Side-chain swaps in a minibinder against a PIN family toxin

The target is the toxin component of a toxin-antitoxin system, PIN family, from an Anaerolineae bacterium.

Target sequence: MPTAVIDLTEMVRMAMQGPKRSLLFKAWESRAFVWITSEKIVAEFIEVAHRPKLQRMIRPLVLDAVVEAIRINSRFVTPAAKFPPCRDPKDNIIIATAVAAQSDFIVTSDNDMLDDEALSLALSEYHIRAILPSEFLDLL

Starting binder sequence: SIEKELMKLPFEEYMSVTMKEQEKLKKKLGGSEEELEKYLDENDDEFQDKVNEKLKEKIKKRQ

Here is the predicted structure of the unmutated complex.
Amino acid sequence: MPTAVIDLTEMVRMAMQGPKRSLLFKAWESRAFVWITSEKIVAEFIEVAHRPKLQRMIRPLVLDAVVEAIRINSRFVTPAAKFPPCRDPKDNIIIATAVAAQSDFIVTSDNDMLDDEALSLALSEYHIRAILPSEFLDLL
Amino acid sequence: SIEKELMKLPFEEYMSVTMKEQEKLKKKLGGSEEELEKYLDENDDEFQDKVNEKLKEKIKKRQ
Repeated sequence: MPTAVIDLTEMVRMAMQGPKRSLLFKAWESRAFVWITSEKIVAEFIEVAHRPKLQRMIRPLVLDAVVEAIRINSRFVTPAAKFPPCRDPKDNIIIATAVAAQSDFIVTSDNDMLDDEALSLALSEYHIRAILPSEFLDLL
Repeated sequence: SIEKELMKLPFEEYMSVTMKEQEKLKKKLGGSEEELEKYLDENDDEFQDKVNEKLKEKIKKRQ
């Protein structure tokens, strides 16, 4: 069963779409992969979801349900102290969590993770692959 | 599938379509932000179906 850390933008998209329409959430709910996360990722997700523009687009009850599902059914790890940094510091918590868990994937649409050859090489030494959500779903 | 193609759309485009549909709905409800929020809390599934239909139309136009 593949293990994956999901980036913040994809978590927000999931909360906007809701559990019924998010293909990534439905795959996880059907146990097609193990969702790995950290308290720092969940805290940042909640903070981002409460920013004014995003708060209008995410139903409070949906956000609560998604957060509760993550806390109950995902695997929590403490982010690693040493990890290959991303050019955009906002993604460092995602990478540090994946390194700590030795996750198979980081599911992301972020070109700073997907198109950085040095980062991809460093992640491959941990056996971690940054992957688009659509490509990740094709592997399941 | 068209659903997987929806996942390839940039997040900003998903945001833009959602905002446009919320403003149209708000106008139909008489312009009140409070009435929009109440409607969305009660009818989010139907609203998200509409957003998905608009996004699917955008994908089809590109093909």

All structures and outcomes here are model predictions, and experiments might show something different.

The first mutant, Gln48Asn, is predicted to bind far worse than the starting design, which remains the template, the best design so far. In the binder's fourth helix, Gln48 hydrogen-bonds to the backbone of target Met16 and rests against Arg21. The mutant has no reliable placement on the target. Asparagine keeps the amide but is a methylene shorter, so reach probably matters.

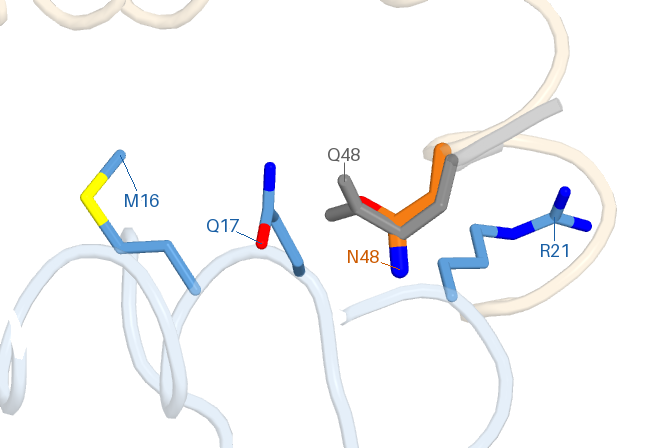
Gln48Asn beside target Met16, Gln17 and Arg21, with the old side chain gray, the new one orange and target residues blue. The close-ups each come from a single predicted structure, whose polar contacts are dashed; only those that persist from model to model count as bonds in the text.

Gln22Arg, in the second helix, ranks worse. Arginine preserves the hydrogen bond to the backbone of target Arg56, but binder Glu23 and Glu33 lose their salt bridges to Arg56, as does Glu37 to Arg59. Added positive charge plausibly disturbs the pairing around these target arginines.

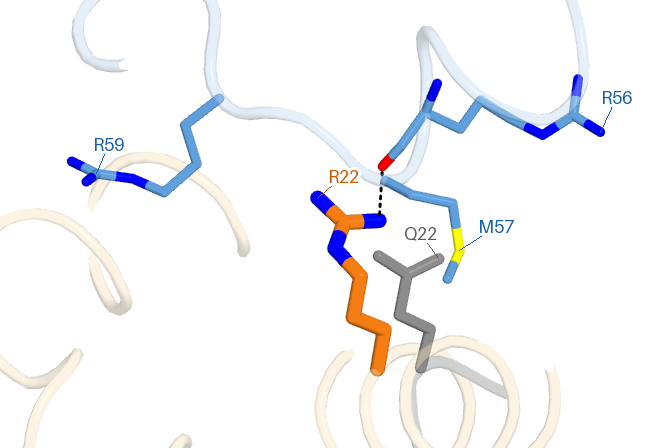
Gln22Arg near target Arg56, Met57 and Arg59.

Combining Gln22Arg with Glu37Val, in the third helix, also gives a poorer predicted binder than the template. Arg22 keeps the backbone bond and now lies against target Arg56, while valine cannot replace the salt bridge to Arg59. Binder Glu23 again lets go of Arg56, and Leu40 leaves Arg59.

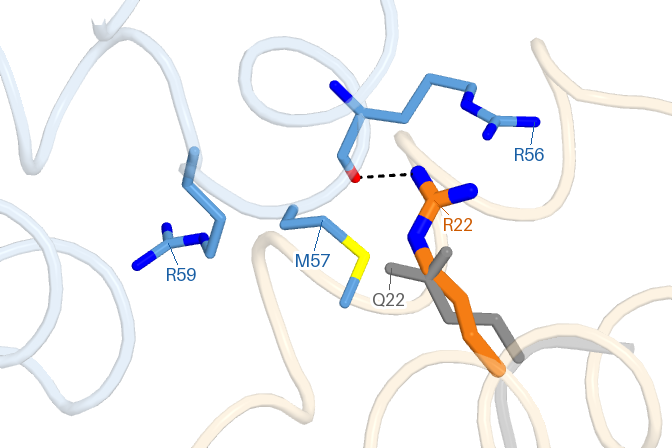
Gln22Arg in the double mutant, with target Arg56, Met57 and Arg59.

Glu23Asp with Asp44Val is expected to reduce affinity. The shorter acid at 23 only grazes target Arg56, where glutamate formed a salt bridge. Val44, in the fourth helix, leans on Arg59 as aspartate did, and binder Gln48 gains contacts with Gln17 and Arg21. The lost bridge may be the cost, though the swaps are not separated.

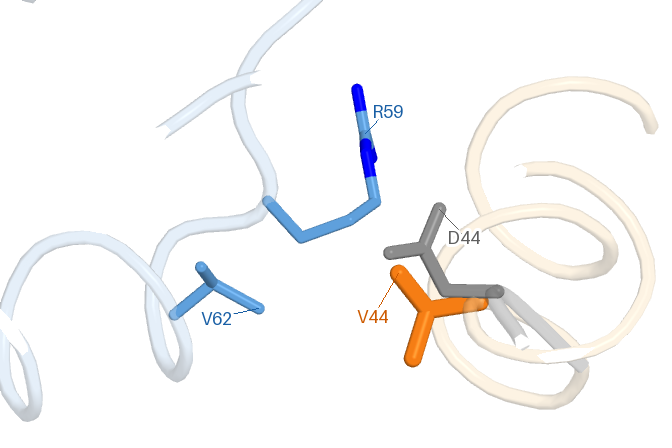
Asp44Val next to target Arg59 and Val62.

The Phe11His and Asp44Asn mutant ranks worse. In the second helix, Phe11 covers target Thr9, Val12, Arg13, Met16 and Leu54; the smaller, more polar histidine retains only Thr9 and Val12. Asn44 still meets Arg59, but binder Asp45 loses its salt bridge to Arg21. Poorer coverage of a largely nonpolar patch is one likely contributor.

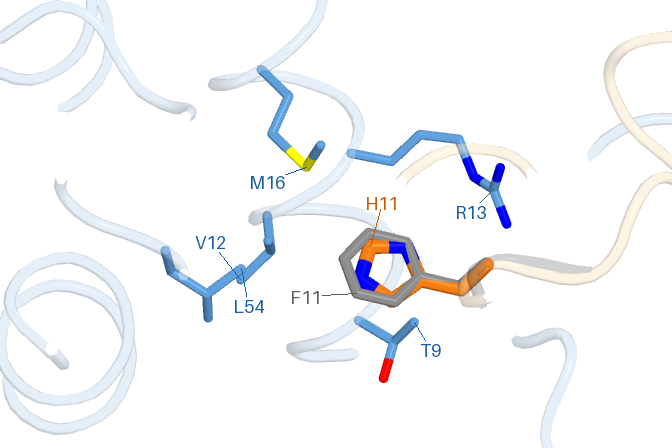
Phe11His among target Thr9, Val12, Arg13, Met16 and Leu54.

Leu9Glu plus Leu36Arg makes a much poorer predicted binder, with no dependable pose. Leu9, in the loop after the first helix, hydrogen-bonds to target Arg13 through its backbone, and Leu36, in the third helix, just brushes Arg56. Such contacts explain little; charging two leucines might instead unsettle the binder's own fold.

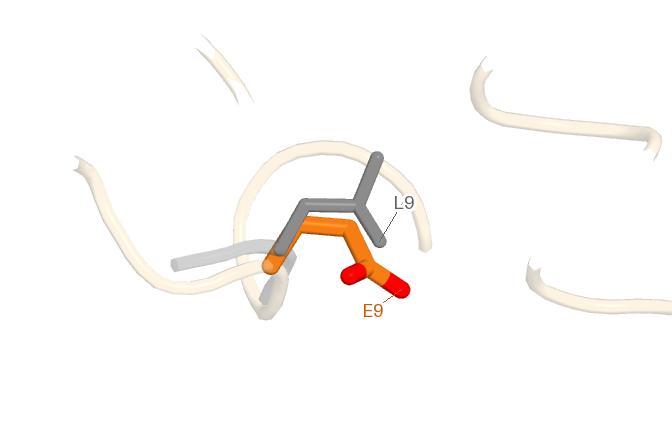
Leu9Glu, with no target residue close enough to be drawn.

Thr18Ile is expected to enhance affinity and becomes the template. Both side chains sit on the second helix against target Met16 and Met57, but isoleucine trades a hydroxyl for more hydrocarbon, which should suit two methionines. Nearby, binder Tyr14 picks up Arg13, while Met15 loses Leu54.

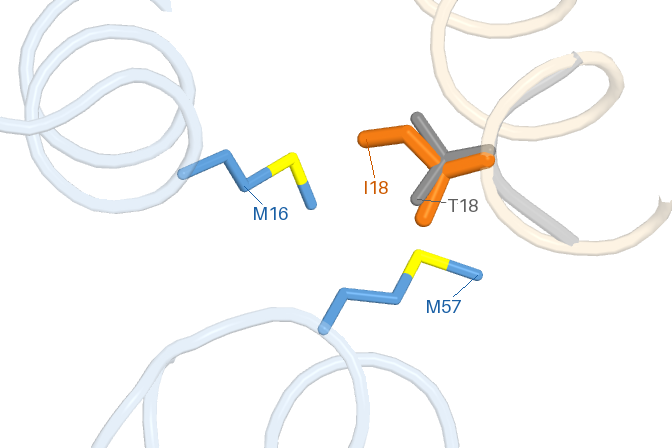
Thr18Ile against target Met16 and Met57.

Adding Tyr14Phe and Asn52Leu gives a better predicted binder, and both swaps are carried forward. Phe14, on the second helix, contacts target Arg13, Met16 and Gln17 as tyrosine did, so the hydroxyl seems dispensable. In the fourth helix, Asn52 skimmed Arg21, and leucine makes no consistent target contact. The contacts do not explain the gain or say which swap supplies it.

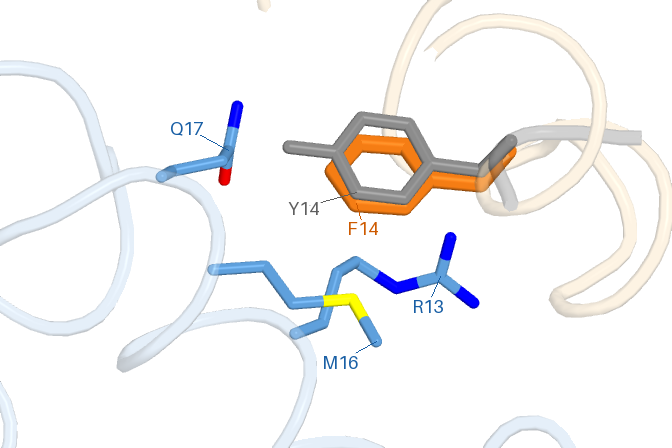
Tyr14Phe beside target Arg13, Met16 and Gln17.

Leu40Tyr with Asp45Gln ranks far worse, and no convincing complex emerges. In the template, Leu40 of the third helix lies against target Arg59, while Asp45 of the fourth forms salt bridges with Lys20 and Arg21 and a backbone hydrogen bond to Arg21. Neutral glutamine cannot form those bridges, and tyrosine may be too bulky; either could be responsible.

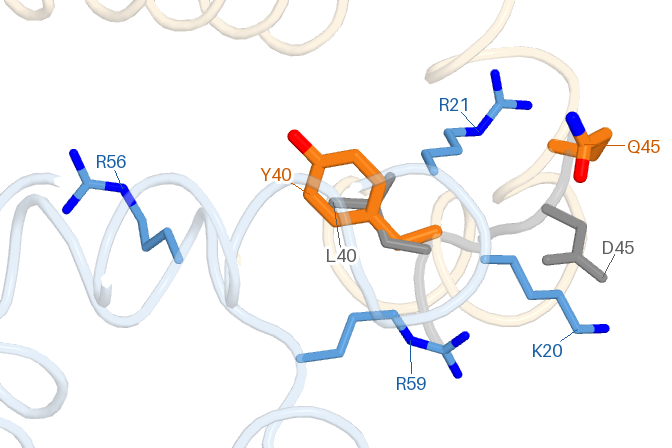
Asp45Gln and Leu40Tyr with target Lys20, Arg21, Arg56 and Arg59.

The Gln22Met and Asp44Thr mutant is predicted to bind better and takes over as template. Methionine gives up the hydrogen bond to the backbone of target Arg56 and instead nestles against Arg56 and Met57, plausibly extending the nonpolar contact around Ile18. Thr44 stays on Arg59. Binder Gln48 exchanges its bond to the Met16 backbone for one to Arg21 and gains contact with Gln17. The two swaps share the credit.

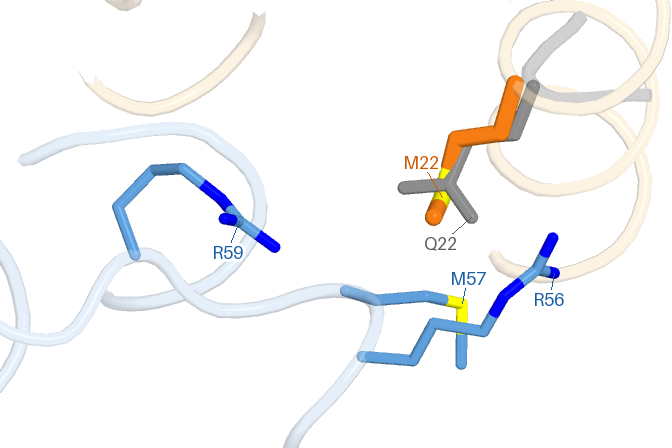
Gln22Met near target Arg56, Met57 and Arg59.

Leu40Asp with Leu52Trp is expected to reduce affinity sharply. In this template Leu40 rests on target Arg59 and Leu52 now touches Arg21, whereas the mutant has no trustworthy pose. An acid near arginine looks attractive, but it removes nonpolar surface, and the large indole at 52 may not fit.

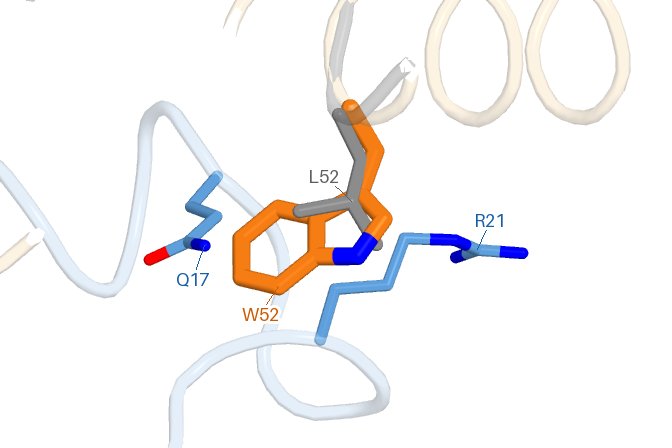
Leu52Trp laid onto the template's pose, beside target Gln17 and Arg21.

Leu36Met and Leu40Ile together rank far worse. Met36 is as marginal to target Arg56 as leucine was, and Ile40 still contacts Arg59. Elsewhere, binder Glu33 loses its packing with Arg56 and Gln48 with Gln17, although Lys26 moves away from the like-charged Arg56. These modest shifts hardly account for so large a drop.

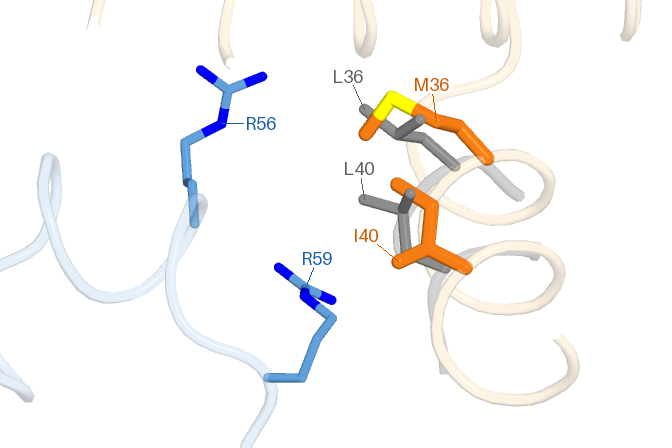
Leu40Ile and Leu36Met near target Arg56 and Arg59.

Phe11Asp with Asp41Leu is a far poorer predicted binder and cannot be placed reliably. The first swap puts a small acid where a ring covered target Thr9, Val12, Arg13 and Met16. The second removes the third-helix acid that paired with Arg59. Both look chemically mismatched.

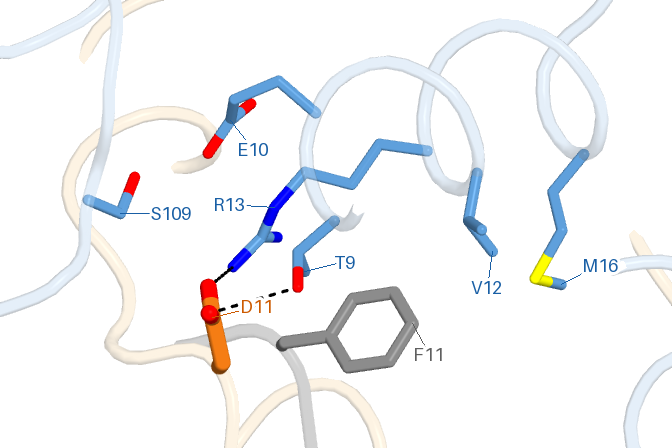
Phe11Asp amid target Thr9, Val12, Arg13 and Met16.

Lys4Ser alone is predicted to bind much worse. Lys4 reaches from the first helix to form a salt bridge with target Asp138, whereas short, neutral serine scarcely reaches Ser134 and Asp138. This suggests the charge pair is an important anchor.

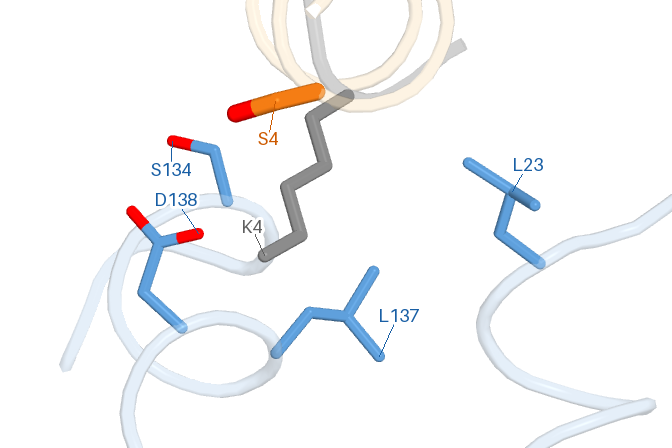
Lys4Ser near target Leu23, Ser134, Leu137 and Asp138.

Phe11Trp with Met22Gln ranks far worse and lacks a credible pose. Tryptophan may be too large for the phenylalanine site around target Val12 and Met16. Glutamine replaces the methionine lying on Arg56 and Met57, but earlier templates docked with Gln22, so that reversal alone is an unlikely explanation.

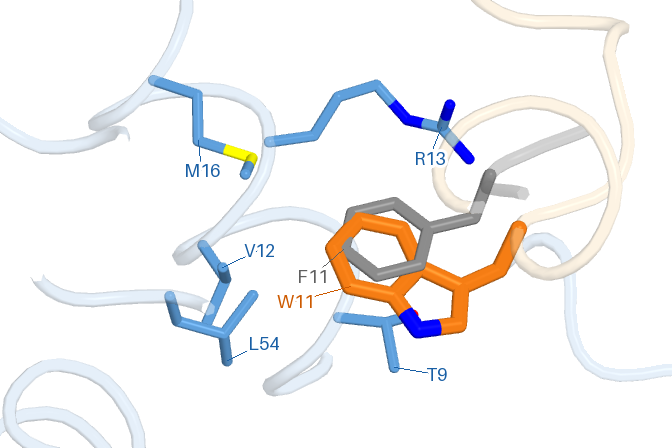
Phe11Trp among target Thr9, Val12, Arg13, Met16 and Leu54.

Met22Gln paired with Gln48Met is expected to reduce affinity greatly, again leaving the pose uncertain. Besides giving up Met22, it removes the amide at 48, which lay against target Gln17 and Arg21 and hydrogen-bonded to Arg21. Methionine has similar length but cannot bond that way, which may contribute.

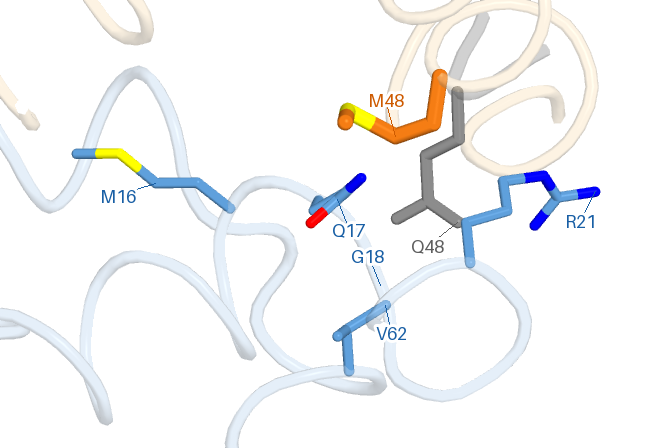
Gln48Met laid onto the template's pose, near target Met16, Gln17 and Arg21.

The best design overall carries Tyr14Phe, Thr18Ile, Gln22Met, Asp44Thr and Asn52Leu. It ranks far better than the start, and its interface is predicted with confidence.

Final binder sequence: SIEKELMKLPFEEFMSVIMKEMEKLKKKLGGSEEELEKYLDENTDEFQDKVLEKLKEKIKKRQ

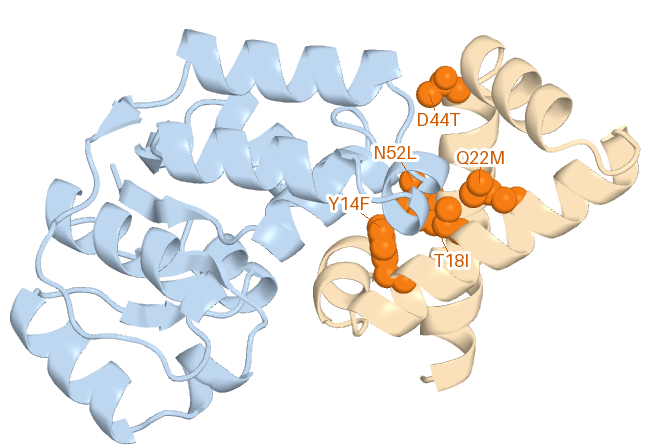
The whole final complex, with the target pale blue, the binder pale orange and side chains that differ from the start as orange spheres.

For this target, the predictions favor a nonpolar second helix over target Val12, Met16 and Met57, with binder Phe11, Phe14, Met15, Ile18, Met19 and Met22. Isoleucine at 18 is the one gain traced to a single swap. Around this core they favor complementary charges: binder Lys4 for target Asp138, Glu23 and Glu33 for Arg56, Asp41 for Arg59, and Asp45 and Asp49 for the Lys20 and Arg21 loop. Position 48 appears to need glutamine's length and amide together, whereas 44 contacts Arg59 with every side chain tried.

The predictions argue against shortening binder Lys4 or Gln48 and against putting arginine at 22, beside the target's own arginines. Phe11 and Leu40 also seem best kept, since every replacement ranks worse, although each came with a second swap.